The target is a bacterial Pleckstrin homology domain-containing protein from Bacillales.

Target sequence: MAFWKKADNRKKHQDQVRQYLVEDEQLFHTYGLMIDFVALTDQRVIFVEKSWVSKRSEVVSIPYSKIEEIALLKDRRMSISNPVRISTRAKDHQLNLIKGNDSVGFYRQLSRQMMNAGG

Starting minibinder sequence: EPVYAADDPEVRREFLRFLRRLGLDDRRALRALRRNFVPLAYREGDRIVFHLRRRLAGETDADIAAALRRLAQ

Predicted starting complex, target first:
């Protein structure tokens, strides 16, 4: 059995994303990525990425109403890492959730927010 | 009720399992979802892809079936 450290709701990720939230915005969950993390709030999905070439962080923010499509890519042989793709009218974003996340839980929460915003 | 999964027993089984994990295996919940959204499942290489996208205006079940066939190539 591979040993995984829990990758969701890590304190450092939650502390980092809270500095970007607006007044009264609720943070629901964070999930670890290879370099950084993704957060779900009551308003939006937020990716915090750091360039490996520069020292700048980029904050990508997508309101749930702007999401046109989401996809979960499930590996037939291994389910230890399942990419999630988020598509807007402008572009696709692929989030590679690392081991120790609940990728289906991420997709489920994202789906519910998307359906509520679109429905 | 149509299941929007490619004609592949493994894809269909995995799609139903996935819908159960989402709480969308209830026919009433799935029907309500399908008014505005299109849940799809198909094989892409060694992966099974579970899509959820917004339903296009005027999109028929035949349109969705054709789109699924293109995705499942």
């Amino acid at each position: 059995m591979a040993f995984w450290k829990k990758a969701d709701n890590r304190k450092k990720h939650q502390d980092q994303v809270r500095q970007y939230l607006v007044e009264d915005e609720q943070l629901f969950h964070t999930y670890g990525l290879m370099i950084d993390f993704v957060a779900l709030t009551d308003q939006r999905v937020i990716f915090v990425e750091k360039s490996w070439v520069s020292k700048r962080s980029e904050v990508v923010s997508i309101p749930y109403s702007k999401i046109e499509e989401i996809a979960l890519l499930k590996d037939r042989r291994m389910s230890i890492s399942n990419p999630v793709r988020i598509s807007t009218r402008a572009k696709d974003h692929q989030l590679n959730l690392i081991k120790g996340n609940d990728s289906v839980g991420f997709y489920r929460q994202l789906s519910r927010q998307m359906m509520n915003a679109g429905g | 009720e149509p299941v929007y999964a490619a004609d592949d027993p493994e894809v269909r089984r995995e799609f139903l399992r996935f819908l159960r994990r989402l709480g969308l295996d209830d026919r009433r919940a799935l029907r309500a979802l399908r008014r505005n959204f299109v849940p799809l499942a198909y094989r892409e290489g060694d992966r099974i892809v579970f899509h959820l996208r917004r339903r296009l205006a005027g999109e028929t079940d035949a349109d969705i079936a054709a789109a699924l066939r293109r995705l499942a190539q």

All structures and binding changes described here are computed predictions, not laboratory measurements.

## Mutant E10T

When introduced into the starting binder, E10T has essentially no predicted effect on binding. E10, in the first helix, forms a salt bridge with target R76, whereas the short, neutral threonine finds no steady partner. Binder R43 and D46 also lose contact with R76, suggesting that this loop residue is a dispensable anchor. The starting sequence remains the working design.

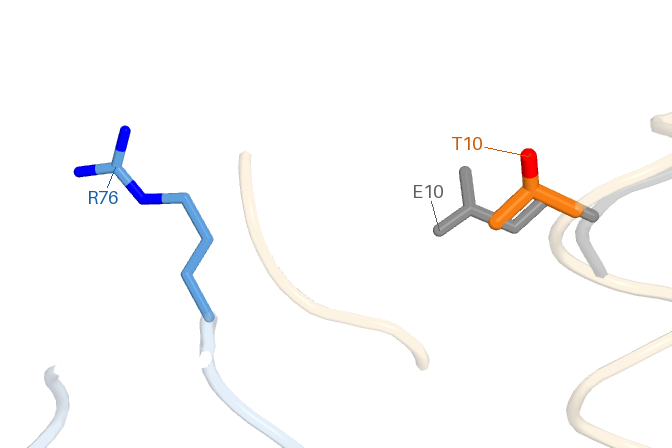
E10T beside target R76, with the old side chain in gray, the new one in orange and target residues in blue. Throughout, dashed lines are the polar contacts of just the one model drawn; only those that persist from model to model count as bonds in the text.

## Mutant R53F

The R53F mutant is modelled as a far weaker binder than the working design. R53 lies in the second strand, which pairs with a target strand, and rests against target E69. With phenylalanine here, no reliable complex is predicted. An aromatic ring may be a poor substitute for a positive side chain beside this acidic residue. The replacement is dropped.

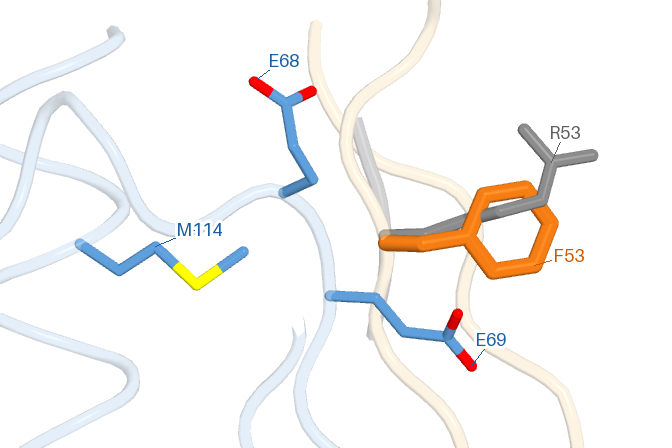
R53F with target E68, E69 and M114.

## Mutant E10L/R54S

E10L/R54S is predicted to lower affinity sharply and is set aside. Leucine cannot form E10's salt bridge with target R76. Serine lacks the reach of R54, which ends the second strand, hydrogen bonds to the backbone of target I67 and lies against E68 and M114. The mutant has no dependable placement. Since E10T is tolerated, R54S is the likelier cause, although it is not tested alone.

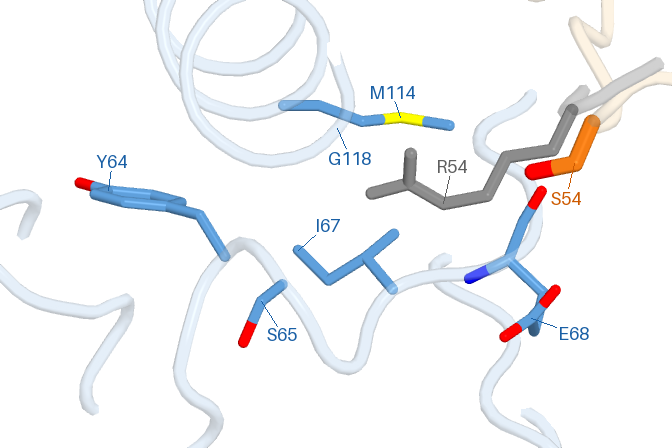
R54S laid onto the earlier pose, with target Y64, S65, I67 and E68.

## Mutant I48T

Mutant I48T is expected to bind about as strongly as the working design, which stays unchanged. Position 48, in the second strand, makes a backbone hydrogen bond with target K74 both before and after. Threonine, like isoleucine, is β-branched and suits a strand. The salt bridge from binder E14 to K74 disappears at no evident cost.

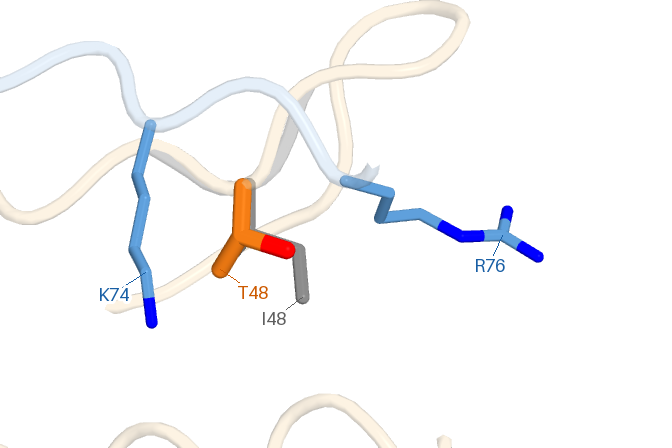
I48T with target K74 and R76.

## Mutant N36R

Predicted affinity after N36R is improved. N36, in the second helix, has no steady contact with the target, but the longer arginine hydrogen bonds to the backbone of target M115. Carbonyl groups near the end of a helix are often free to accept such bonds, which plausibly explains the gain. This mutant becomes the working design.

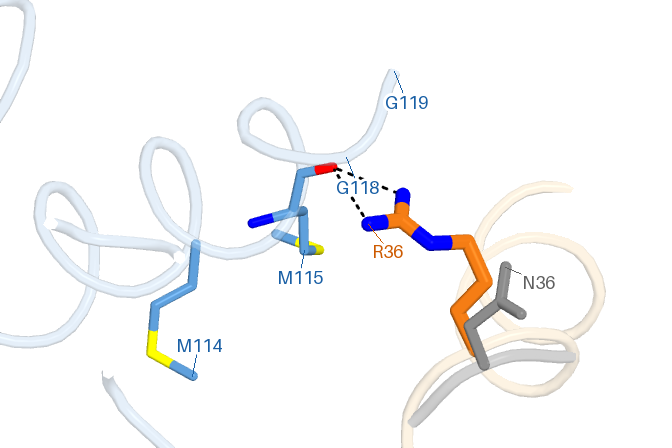
N36R with target M114, M115, G118 and G119.

## Mutant L33V/E44R

When introduced together, L33V/E44R greatly improves predicted binding. In the second helix, valine keeps leucine's contact with target M115. In the first strand, E44 only grazes target L73, and arginine has no steady partner. Meanwhile, binder F18 and R21 settle against target R108 and leave L72 and V104, respectively, while binder L22 leaves Y107.

The first helix thus appears to sit differently, but the contacts do not explain so large a gain, and neither replacement can be credited alone. Both join N36R in the working design.

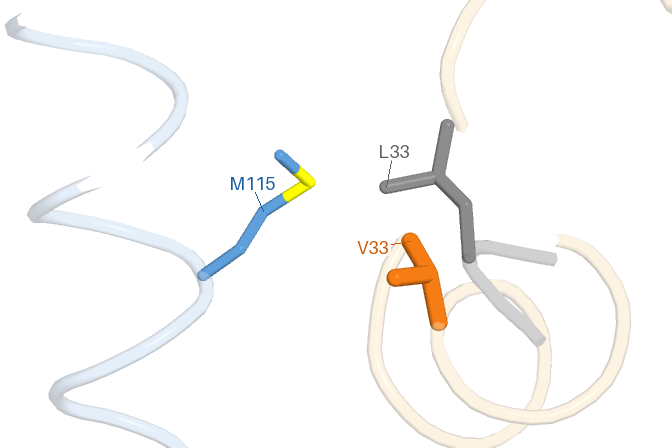
L33V beside target M115.

## Mutant L52F/R53S

The L52F/R53S mutant is modelled as a much weaker binder and is discarded. L52, in the second strand, pairs with the backbone of target I70 and nestles among I70, S111, M114 and M115. Phenylalanine may crowd this site, while serine removes the arginine beside target E69. No reliable complex emerges, and either replacement could be responsible.

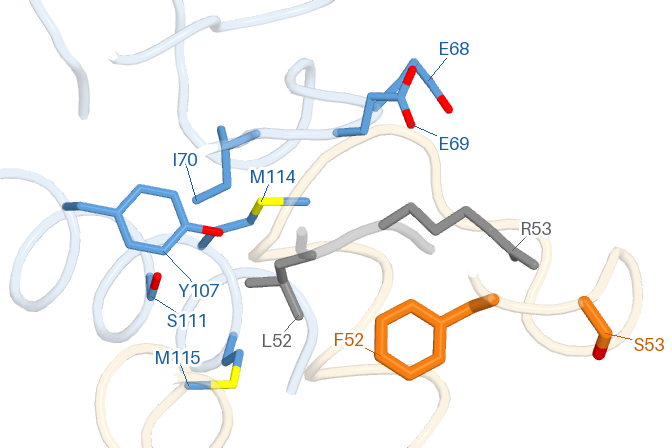
L52F/R53S laid onto the earlier pose, with target E69, I70, S111, M114 and M115.

## Mutant F18H/R21L

F18H/R21L is predicted to lower affinity. In the first helix, F18 lies against target Y107 and R108, while histidine hydrogen bonds to Y107 and loses R108. Leucine at 21 contacts both residues and removes the like-charge pairing of R21 with R108. However, binder L22 and L24 both lose target M115. This loss of nonpolar contact may outweigh the new polar bonds, and the pair is not kept.

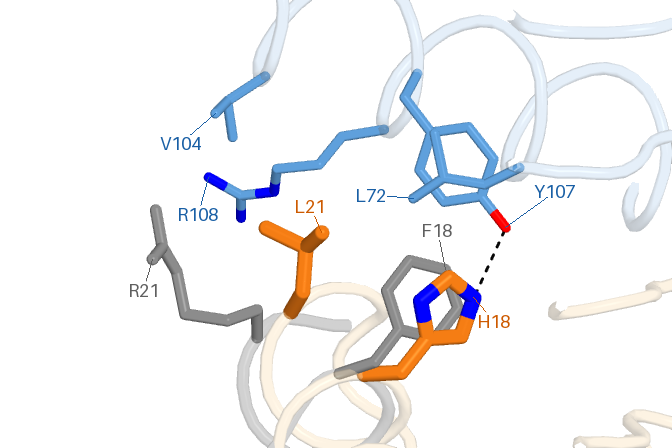
F18H/R21L with target L72, V104, Y107 and R108, the old binder laid onto the new pose.

## Mutant H51M

Mutant H51M is expected to bind far more weakly than the working design. H51, in the second strand, lies against target E69 and hydrogen bonds to it. Methionine cannot donate that bond and makes no steady contact. The binder shifts, and its F18 and R21 no longer rest on target R108, suggesting that histidine helps to position the whole interface. H51 is retained.

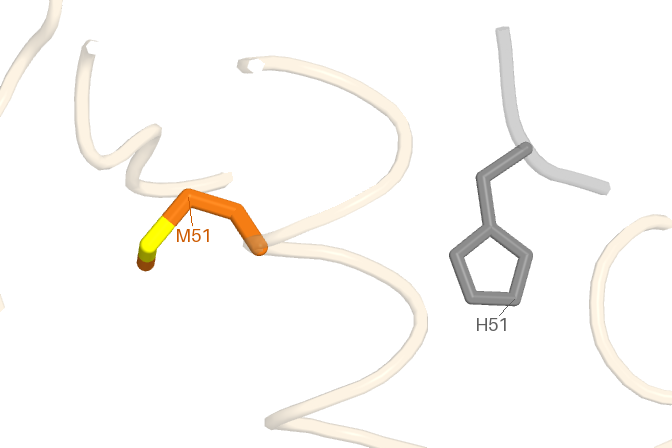
H51M, with the old binder laid onto the new pose and no target residue close enough to be drawn.

## Mutant F37R

Predicted affinity after F37R is greatly reduced. F37, in the first strand, covers target M114, M115 and G118. Arginine brings a charge to this nonpolar patch, where it is probably costly to bury, and the mutant cannot be placed with confidence. The working design keeps F37.

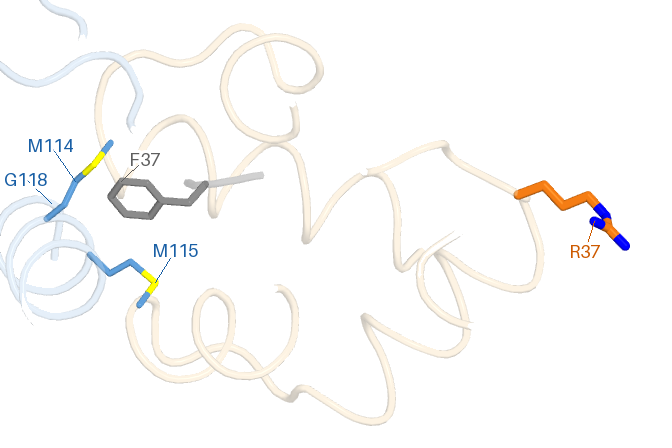
F37R laid onto the earlier pose, with target M114, M115 and G118.

## Mutant L22K

When introduced into the working design, L22K severely impairs predicted binding and is rejected. L22, in the first helix, fits against target R108, S111, R112 and M115, whereas lysine only brushes S111 and M115. Binder L24 and L52 also lose target M115 and M114, respectively. A positive charge near two target arginines probably loosens this hydrophobic cluster.

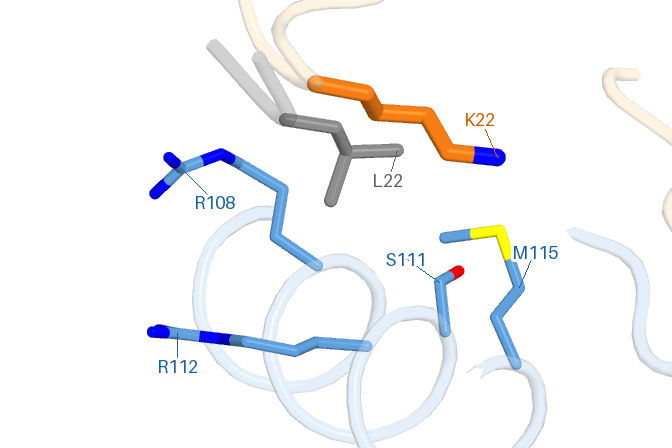
L22K with target R108, S111, R112 and M115.

## Mutant R43K/L52E

The R43K/L52E mutant is modelled as a far weaker binder, with no dependable complex. Lysine preserves the positive charge of R43, which sits in the first strand near target R76. Glutamate is the more drastic change, bringing a charge to the site that L52 fills among target I70, M114 and M115. It is the likelier cause, though not isolated, and neither replacement is kept.

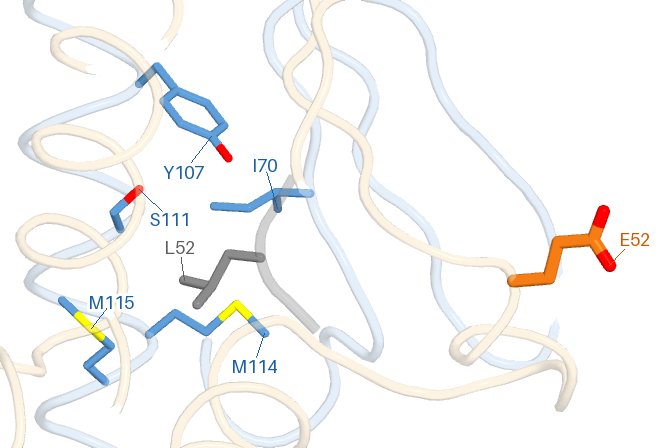
L52E laid onto the earlier pose, with target I70, S111, M114 and M115.

## Mutant R36Y/R54W

R36Y/R54W is predicted to lower affinity drastically and is dropped. In the working design, R36 hydrogen bonds to the backbone of target G118, and R54 to that of target Y64, S65 and I67. Rigid aromatic side chains are unlikely to reproduce arginine's flexible reach and multiple donors. No reliable placement is found, and the two effects cannot be separated.

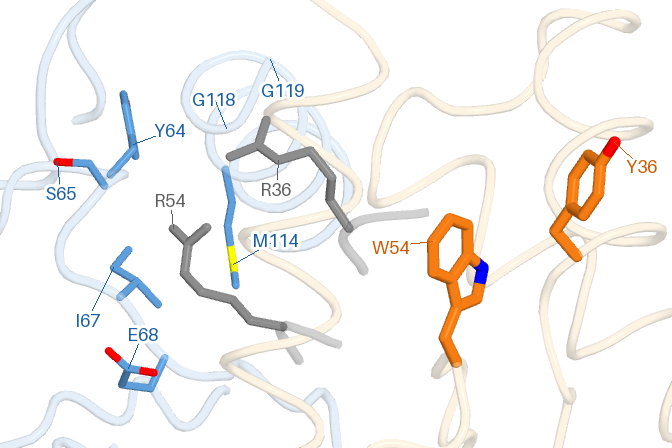
R36Y/R54W laid onto the earlier pose, with target Y64, S65, I67 and G118.

## Mutant F37W

Mutant F37W is expected to bind much more weakly than the working design. Tryptophan still touches target M114 and M115 but loses G118. Elsewhere, binder F18 loses target R108, L52 loses M114, and R54 loses its bond to Y64. The larger ring seems to disturb the surrounding fit, so phenylalanine stays.

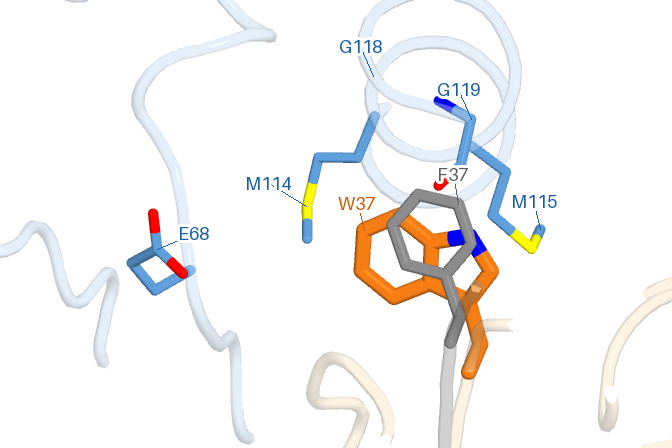
F37W with target M114, M115 and G118.

## Mutant R47K/R54L

Predicted affinity after R47K/R54L is sharply reduced. Lysine at 47, in the second strand, stays against target L73, K74 and D75, but trades arginine's hydrogen bonds to the backbone of L73 and S81 for a salt bridge with D75. Leucine at 54 keeps the strand pairing with target E68 but cannot bond to Y64, S65 or I67. The new salt bridge apparently fails to offset the losses at both ends of the strand, and the pair is discarded.

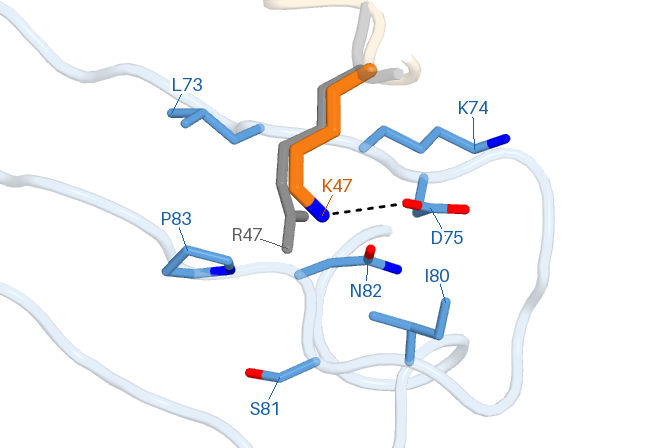
R47K with target L73, K74, D75 and S81.

## Mutant L24F/F37H

When introduced together, L24F/F37H greatly impairs predicted binding. Phenylalanine at loop position 24 keeps leucine's contact with target M115. The smaller, more polar histidine at 37 also keeps M115 but loses M114 and G118, and binder L22 slips off M115. Poorer coverage of the methionines fits the other results at 37, although L24F may contribute. Neither is carried forward.

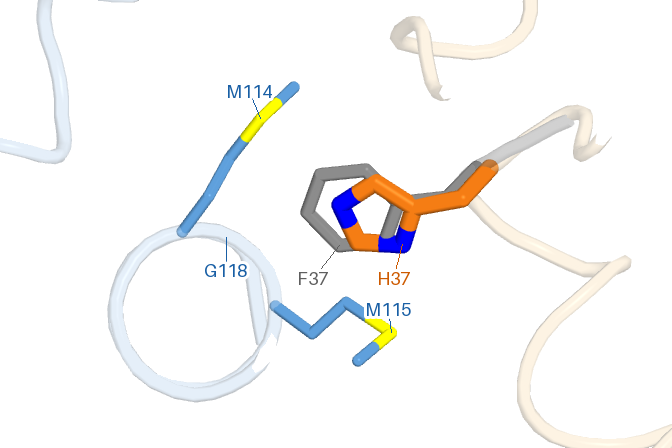
F37H with target M114, M115 and G118.

## Mutant R53M

The R53M mutant is modelled as a far weaker binder and is not kept. Methionine retains much of the length that arginine lays against target E69, yet no reliable complex is predicted. Together with R53F, this suggests that the positive charge matters, although R53 shows no salt bridge.

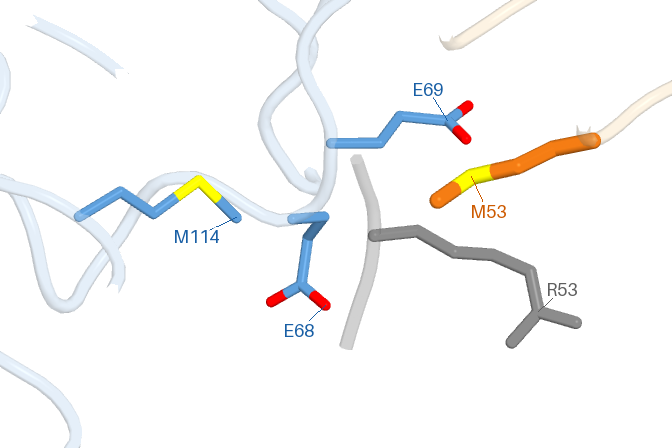
R53M laid onto the earlier pose, with target E68, E69 and M114.

## What the target wants from a binder

The best design is L33V/N36R/E44R, which has a confidently modelled interface and is predicted to bind far better than the starting binder.

Final sequence: EPVYAADDPEVRREFLRFLRRLGLDDRRALRAVRRRFVPLAYRRGDRIVFHLRRRLAGETDADIAAALRRLAQ

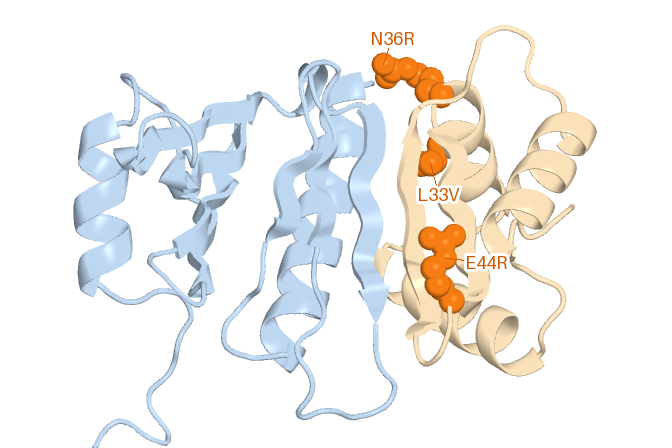
The final complex, with the target in pale blue, the binder in pale orange and side chains that differ from the start as orange spheres.

The predictions favor a binder strand that pairs, through positions 48, 50, 52 and 54, with target K74, L72, I70 and E68. Along it, they favor histidine at 51 and arginine at 53 beside target E69. Arginines at 36, 47 and 54 donate hydrogen bonds to the target backbone, although only 36 is tested alone.

Against the target helix running from Y107 to G118, the predictions favor closely fitted nonpolar side chains, especially leucine at 22 and phenylalanine at 37, supported by F18, L24, V33 and L52. V33 and R44 are favored as a pair, for reasons the contacts leave unclear. Positions 10 and 48 tolerate threonine, and the salt bridges to target R76 and K74 appear dispensable in the starting design.

The changes to avoid are charges in the hydrophobic cluster around target M114 and M115, a larger or more polar ring at 37, and nonpolar replacements beside target E69.